A phenylalanine, flanked by glutamates along one helix, is the most distinctive residue of this site on the phage head-tail connector protein. A second helix and a polar loop complete the surface offered to a 90-residue helical minibinder.

Target sequence: MANDSILERVKNALGITDDYQDDTLTEYVNEVIDFLKEAGVKEQNITIGVITRGVADLWSYGANDGNLSSYFIQRASQLALK

Starting binder: MSKKKLKRAIFRLIVLLIIRPMKYLPRDDEEKFEGMQELLQKARDMPAEKAIDYVEDEILKHASPEARKEIKKQAKKIRRKLRKILKKAQ

Backbone model:
């Protein structure tokens, strides 16, 4: 098994190469996973891709004030129906 | 809990109220997602209690009699979680 963690895979997908903000990113990863589980997404459908999208939303400075985007929420709802 | 964290937690409760009842609605998947986007856009600008009432009412408009009971149950659960979050923030 690759010496892989969800955090490192998310960092790679977001192009983050340092460990300076690992505590904040870990908090965001956990937040996204907890939301997906509470929304009814089965654990097998909680992929790095959807986690990364949610973390990117929380990481962004953008118009949703660091909240989950409409795109992520639509994706989460699709996954919850499976 | 910071003000930003509180706002985020409240918004997520509103989203859960939209997502969790969807499997009990008789609408097709495309209509569900289009309605969801509109609900989120309008609810985002509301105070939490009004947003929950608004979302519940809008979902109930499309609900069968059988689904109404479950939707109201979900809304009750979301209101309980909101009270817990607000109490913890004090």
């Amino acid at each position: 098994m690759a010496n892989d963690s969800i955090l490192e895979r998310v960092k790679n997908a977001l192009g983050i190469t340092d460990d300076y903000q690992d505590d904040t990113l870990t908090e965001y990863v956990n937040e996204v996973i907890d939301f997906l589980k509470e929304a009814g997404v089965k654990e097998q459908n909680i992929t790095i891709g959807v986690i990364t999208r949610g973390v990117a939303d929380l990481w962004s400075y953008g118009a949703n004030d660091g909240n989950l985007s409409s795109y992520f929420i639509q994706r989460a709802s699709q996954l919850a129906l499976k | 809990m910071s003000k930003k964290k509180l706002k985020r937690a409240i918004f997520r409760l509103i989203v859960l109220l939209i997502i969790r009842p969807m499997k009990y609605l008789p609408r097709d998947d495309e209509e569900k997602f289009e309605g969801m986007q509109e609900l989120l856009q309008k609810a985002r600008d509301m105070p939490a209690e009004k947003a929950i009432d608004y979302v519940e009412d809008e979902i109930l408009k499309h609900a069968s009699p059988e689904a109404r009971k479950e939707i109201k149950k979900q809304a009750k659960k979301i209101r309980r979680k909101l009270r817990k979050i607000l109490k913890k923030a004090q």

All structures and outcomes here are model predictions, untested by experiment. Each design was made from the reference, the best design up to that point, and compared with it. Mutated residues belong to the binder, and their contact partners to the target.

R8T/F33Q was predicted to be tolerated, with no clear gain, and the starting design remained the reference. On binder helix 1, Arg8 had formed a salt bridge with Glu31, whereas the short threonine only grazed the target's loop. On helix 2, Phe33 had lain against Gln74, Ser77, Gln78 and Leu81, and glutamine replaced this with a hydrogen bond to Ser77. The contacts do not explain why these losses cost so little.

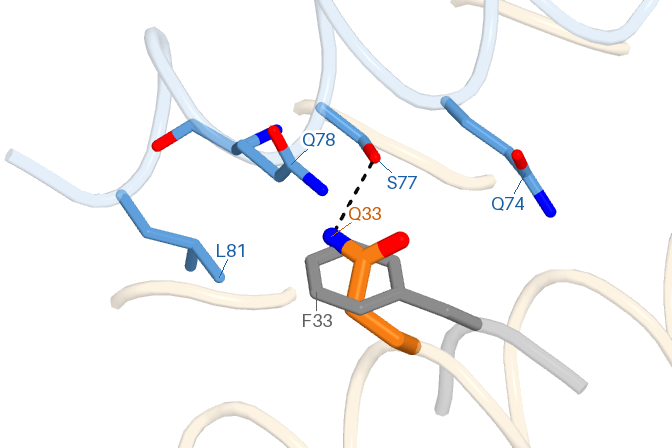
F33Q beside target Gln74, Ser77, Gln78 and Leu81, with the old side chain gray, the new one orange and the target's residues blue. Only one of the repeated predictions is pictured each time, with dashes for its possible hydrogen bonds; the text goes by what most predictions agree on, which may be fewer bonds.

R8K/K23I/K81R ranked far worse, and the binder could not be placed reliably. Arg8 and helix 4's Lys81 had paired with Glu31 and Glu38, while Lys23 had only brushed Leu81. Both salt-bridging positions kept their charge, so side-chain shape or the new isoleucine may have been responsible.

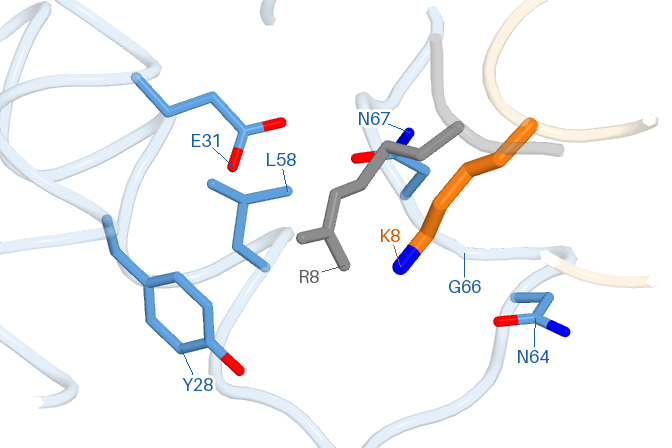
R8K near target Glu31, Leu58, Gly66 and Asn67.

I19M/R20E/L40Q was disfavored by the calculation. Ile19 had rested on Ala39 and Ser77, and methionine also reached Phe35, Ile73 and Ala76 in a shifted pose. However, Glu20 lost the arginine's hydrogen bond to the Glu38 backbone, and Gln40 scarcely met Ile73. The binder's Phe11 and Met36 also left Ile73, and uncovering that hydrophobic side chain may have outweighed the methionine's gains.

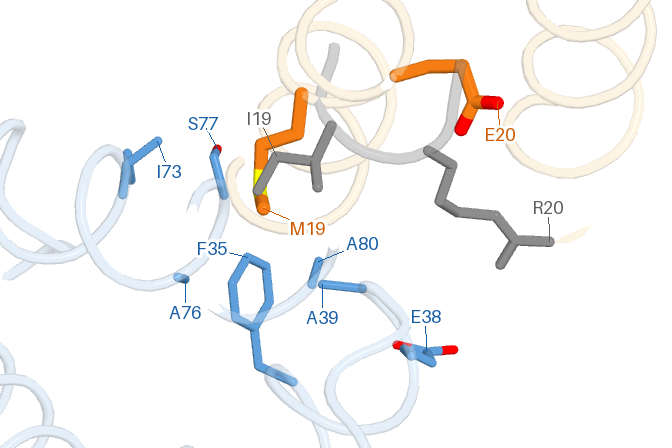
I19M and R20E with target Phe35, Glu38, Ala39, Ile73 and Ser77.

L16M/K23W was predicted to be severely damaging, leaving no dependable model of the complex. Leu16 had fitted against Phe35, Glu38 and Ala39, while Lys23 lay at the margin. Either the flexible methionine or the bulky tryptophan could have upset the fit.

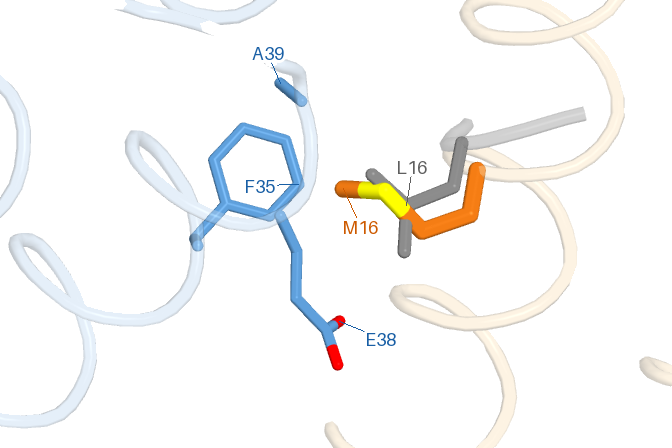
L16M beside target Phe35, Glu38 and Ala39.

L16I/M22L was computed to be favorable and became the reference. Ile16 kept Phe35 and Glu38 but let go of Ala39, and Leu22, like the methionine, only skimmed Ser77 and Leu81. The binder's Gln37 gained a hydrogen bond to the Ser70 backbone. A subtle reseating of the helices may explain the gain, though neither mutation was tried alone.

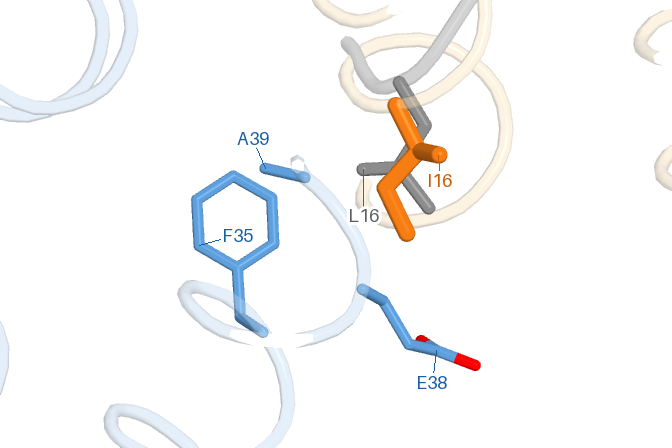
L16I beside target Phe35, Glu38 and Ala39.

K4R/Q37P ranked worse. Lys4, near the start of helix 1, had touched Asp65, whereas arginine hydrogen-bonded to Tyr61. Proline removed Gln37's hydrogen bonds to Gln74 and the Ser70 backbone, and the binder's Phe33 and Met36 lost some packing. Since proline also lacks the backbone NH that a helix needs, it was the likelier culprit.

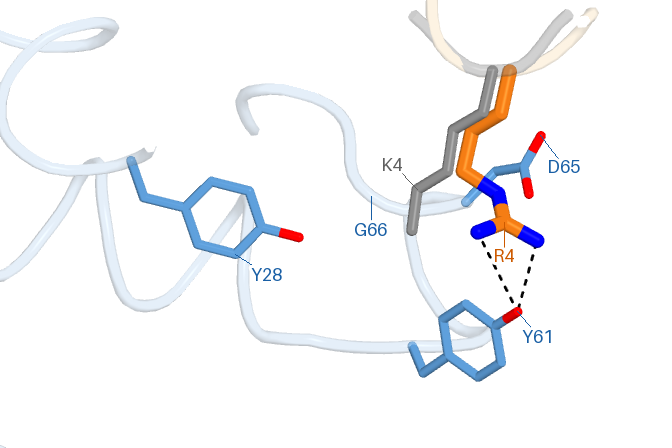
K4R near target Tyr61, Asp65 and Gly66.

R20E/L40Q was strongly disfavored by the calculation, which found no convincing placement. Arg20 had bonded to the Glu38 backbone and touched Ala39, and Leu40 had covered Ile73. A negative charge near the end of a target helix, where backbone carbonyls are exposed, plausibly suited the site poorly, as did a polar amide against isoleucine. Their separate effects remained unknown.

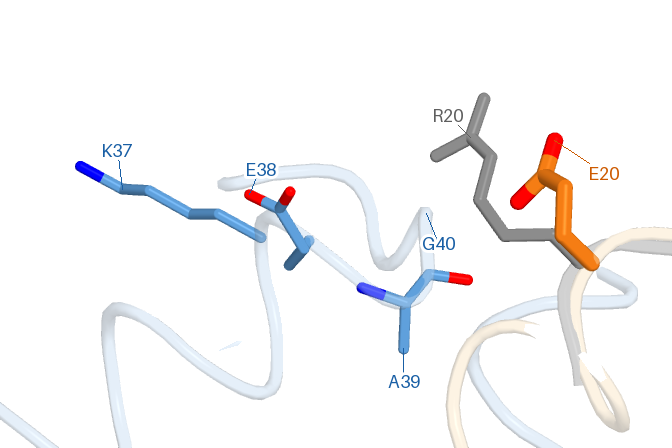
R20E near target Lys37, Glu38, Ala39 and Gly40.

I19T was expected to give a much weaker binder, and no trustworthy pose emerged. Ile19 had spanned Ala39 and Ser77, one on each target helix. Threonine is similarly branched but smaller and more polar, so this single mutation suggested that the gap needs nonpolar bulk.

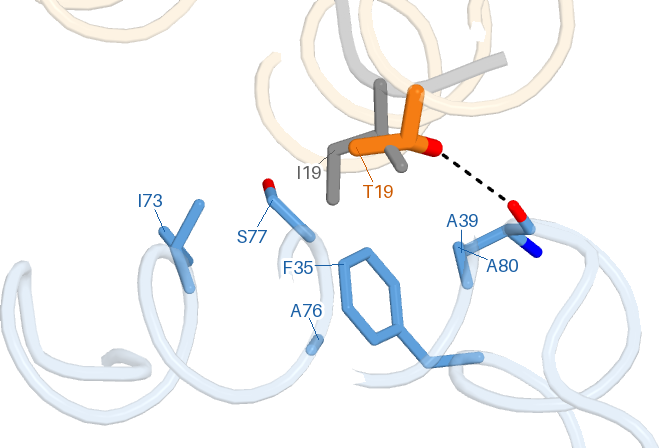
I19T among target Phe35, Ala39, Ile73 and Ser77.

With R8T/F33I, the ranking stayed about level and the reference was kept. Thr8 again forfeited the Glu31 salt bridge, and the binder's Lys5 and Lys7 lost theirs. Ile33 retained all of the phenylalanine's partners, while the binder's Asp29 and Lys32 settled against Leu81, perhaps in compensation. An aromatic ring appeared dispensable at position 33.

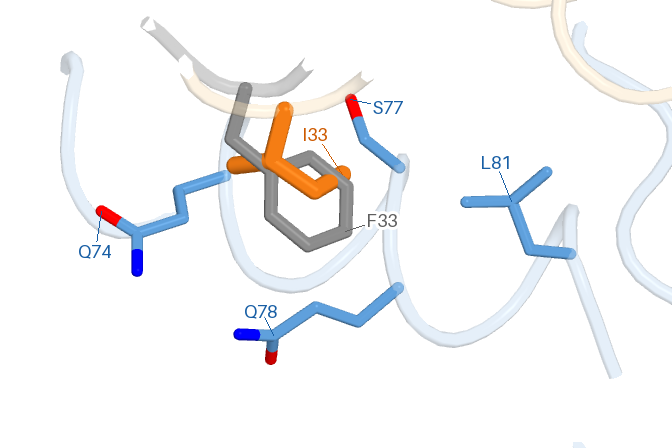
F33I beside target Gln74, Ser77, Gln78 and Leu81.

For I16G, the computed effect was highly unfavorable. Ile16 had leaned on Phe35 and Glu38, and glycine made no lasting contact. Removing the side chain probably uncovered part of the aromatic ring, and glycine's flexibility may also have loosened helix 1.

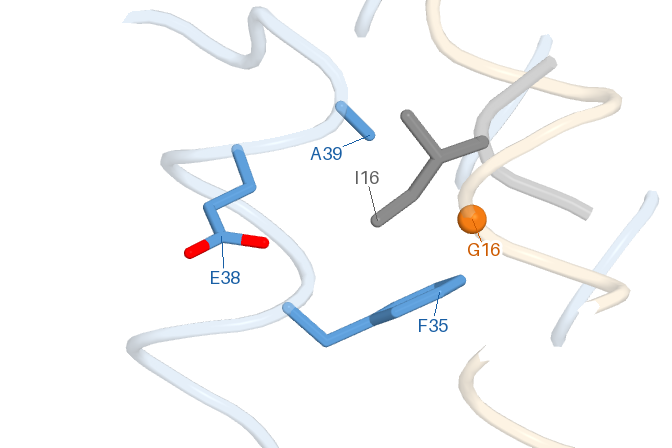
I16G beside target Phe35, Glu38 and Ala39.

L22N/M36R/Q37L ranked much worse. The formerly marginal position 22 gained a hydrogen bond to Ser77, but Arg36 abandoned the methionine's contacts with Ile73, Gln74 and Ser77. Leu37 reached Ile73 at the price of the glutamine's hydrogen bonds, and the binder's Phe33 slipped off Gln78 and Leu81. Helix 2 seemed to have lost its match to this uncharged surface.

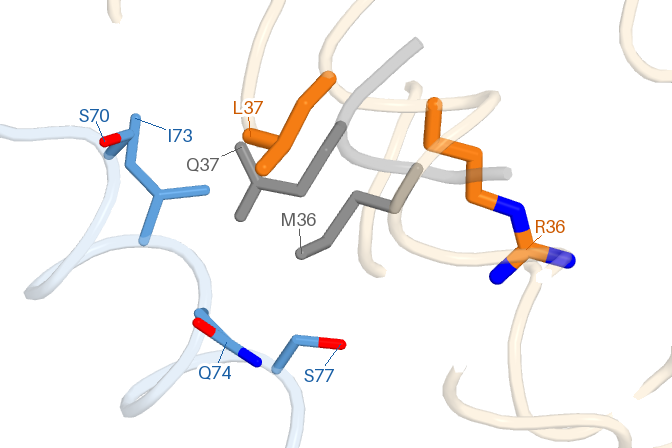
Q37L and M36R facing target Ser70, Ile73, Gln74 and Ser77.

R12I was predicted to be advantageous and was carried forward. Arg12, on helix 1, had formed a salt bridge with Glu31 in the starting design, but in the reference it merely lay against Phe35. Isoleucine nestled among Glu31, Phe35 and Leu68, and the binder's Arg8 gained a hydrogen bond to the Gly66 backbone. A compact, uncharged side chain apparently filled this spot better than a long, charged one.

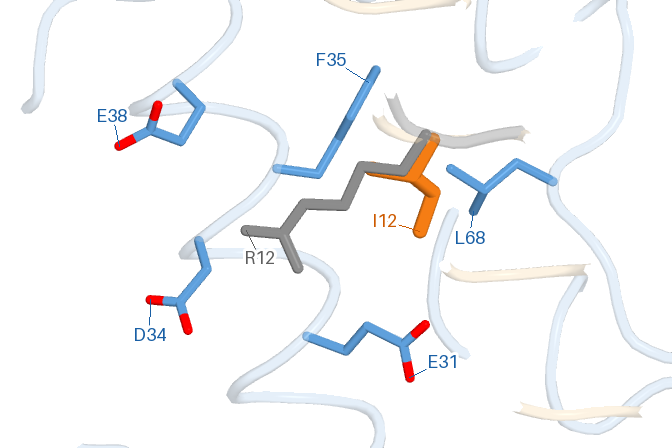
R12I among target Glu31, Phe35 and Leu68.

F11L/R20W/F33A was predicted to be very damaging, and the binder's position became uncertain. Phe11 had covered Asn67 and Ile73, Arg20 had bonded to the Glu38 backbone, and Phe33 had lain across the target helix bearing Leu81. Shrinking both rings while replacing the arginine disturbed separate parts of the interface, so blame could not be assigned.

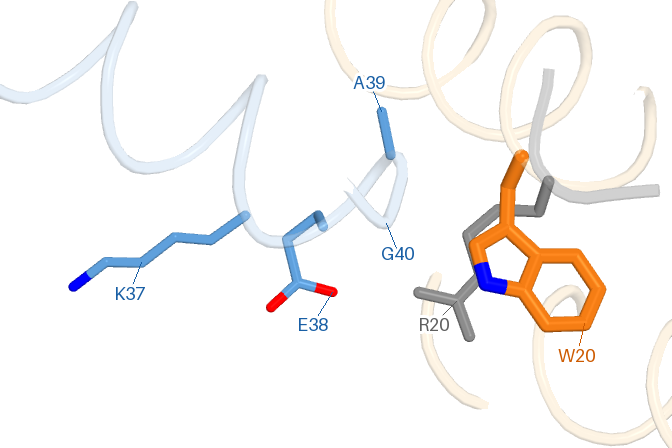
R20W near target Lys37, Glu38, Ala39 and Gly40.

The calculation favored K4R/P26D/L40V, which became the reference. Arg4 settled against Asp65, which the lysine had by then only brushed, and the smaller Val40 preserved the contact with Ile73. Position 26, in a binder loop, made no steady contact before or after. The binder's Lys7 regained a salt bridge to Asp65, and its Arg44 bonded to the Leu68 backbone. A closer hold on the target's loop may explain the gain, but no single mutation could be credited.

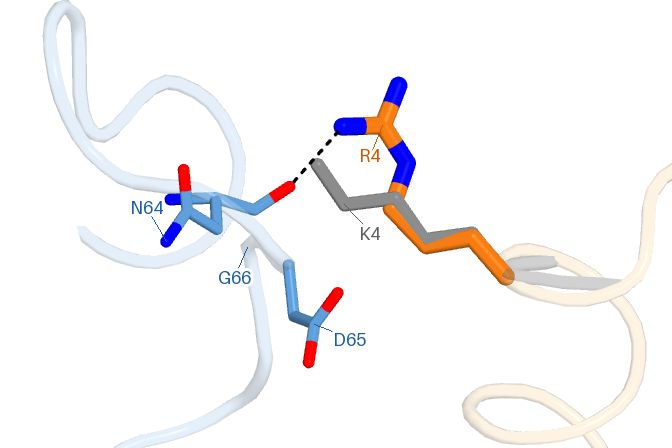
K4R near target Asn64, Asp65 and Gly66.

K7E/F11R/I12R was computed to be unfavorable. Glu7 broke the salt bridge to Asp65, as expected for like charges, and Arg11 lost the phenylalanine's contacts with Asn67 and Ile73. Arg12 paired with Glu31 but gave up Leu68. With the binder's Arg4 and Arg8 also losing loop contacts, the new salt bridge was apparently poor compensation.

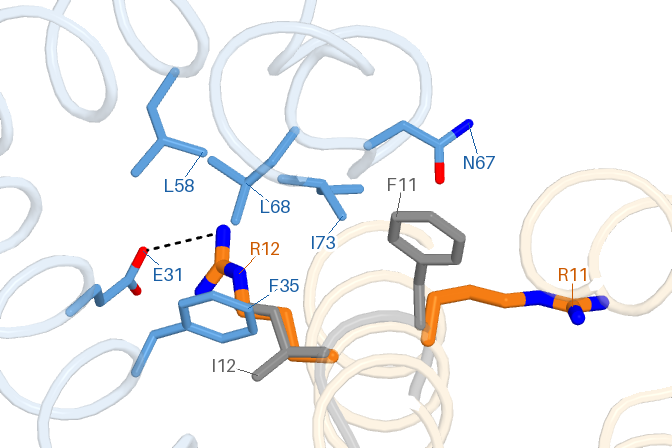
I12R and F11R near target Glu31, Phe35, Asn67, Leu68 and Ile73.

I12Q was predicted to be tolerated, without displacing the reference. Glutamine kept the isoleucine's contacts with Glu31, Phe35 and Leu68 and added a hydrogen bond to Glu31, although the binder's Lys7 and Arg8 lost bonds to the loop. Filling this space thus seemed to matter more than being strictly hydrophobic.

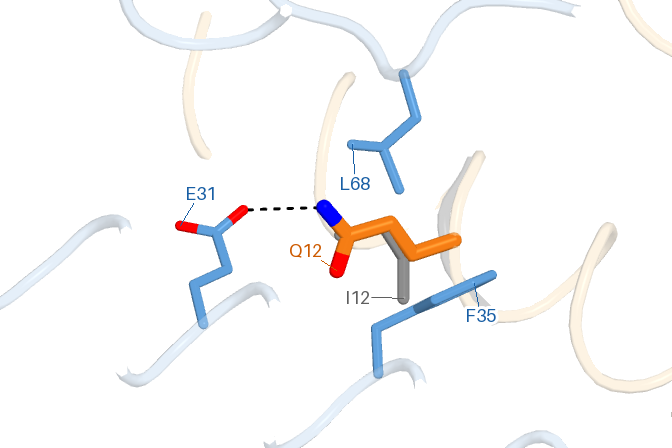
I12Q among target Glu31, Phe35 and Leu68.

F11R/I12Q ranked about the same as the reference, which stayed in place. Arg11 held on to Asn67 but not Ile73, while Gln12 again hydrogen-bonded to Glu31. The binder's Ile19 gained contact with Phe35, possibly offsetting the loss at Ile73.

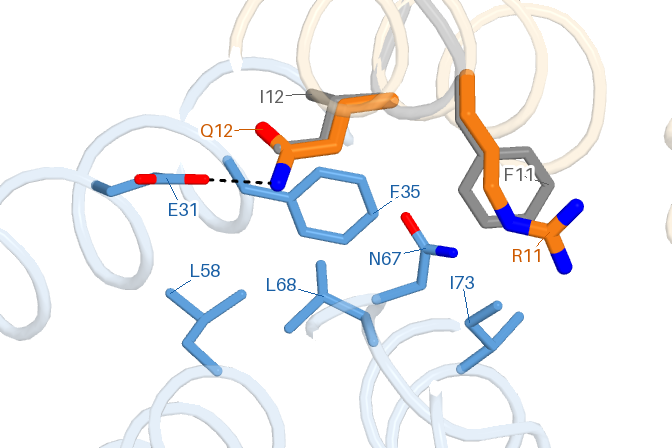
I12Q and F11R near target Glu31, Phe35, Asn67, Leu68 and Ile73.

F11R alone was expected to make a weaker binder. Arginine hydrogen-bonded to Asn67 but left Ile73, and the binder's Lys7 and Arg8 lost bonds to the loop. The ring's nonpolar contact was probably worth more than the new hydrogen bond. That cost depended on context, and the contacts do not fully explain why it disappeared alongside Gln12.

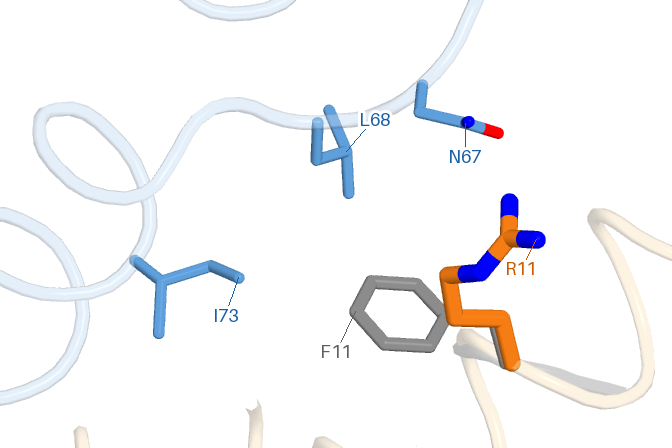
F11R beside target Asn67, Leu68 and Ile73.

F11R/Q74N also ranked worse. The binder's Gln74, on helix 4 and distinct from the target's Gln74, made no steady contact, and neither did its replacement. Arg11 again traded Ile73 for a hydrogen bond to Asn67, so the result most likely reflected F11R.

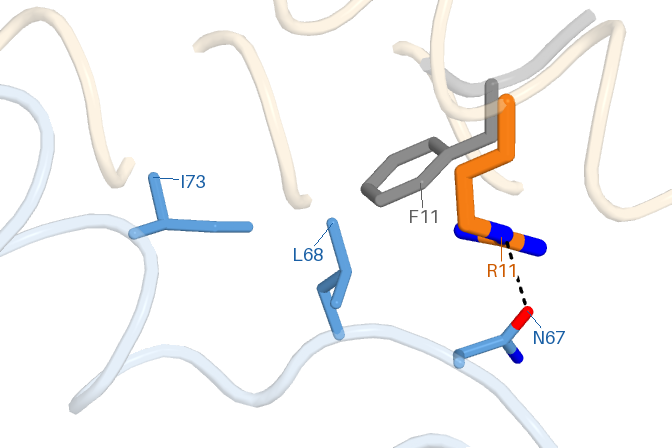
F11R, from the F11R/Q74N design, beside target Asn67, Leu68 and Ile73.

The best design overall carried K4R/R12I/L16I/M22L/P26D/L40V. It ranked far better than the start, and its interface was predicted with confidence.

Final binder: MSKRKLKRAIFILIVILIIRPLKYLDRDDEEKFEGMQELVQKARDMPAEKAIDYVEDEILKHASPEARKEIKKQAKKIRRKLRKILKKAQ

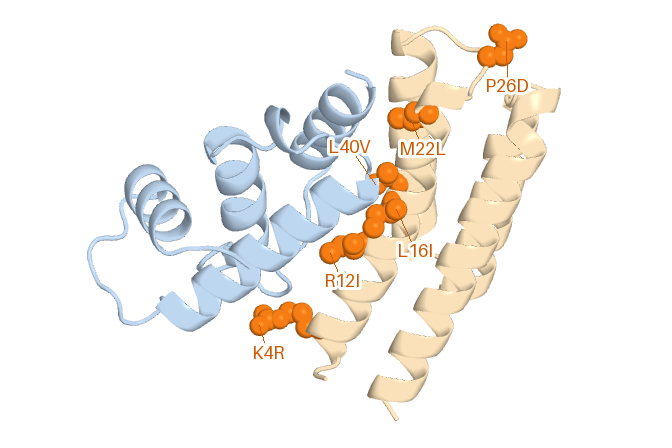
The final complex, with the target pale blue, the binder pale orange and the side chains that differ from the start as orange spheres.

For this target, the predictions favor a largely nonpolar face on binder helix 1 covering the target's Phe35 and Ile73. That means phenylalanine at position 11, a space-filling uncharged residue such as isoleucine or glutamine at 12, the unchanged valine at 15, and aliphatic bulk at 16 and 19. On helix 2, they favor methionine at 36 and valine or leucine at 40 against the target's Ile73, with glutamine at 37 for hydrogen bonds, though these were changed only in combinations. Position 33 was more permissive.

Around this core, the preferred designs placed positive side chains near the target's Glu27, Glu31, Glu38 and Asp65, with binder Arg20 and Arg44 bonding to target backbone, although the Arg8 salt bridge could be spared. The predictions argue most clearly against glycine at 16, threonine at 19 and, in most settings, arginine at 11 or 12. From combined mutations, they also caution against acidic residues at 7 or 20, glutamine at 40, arginine at 36 and proline within helix 2.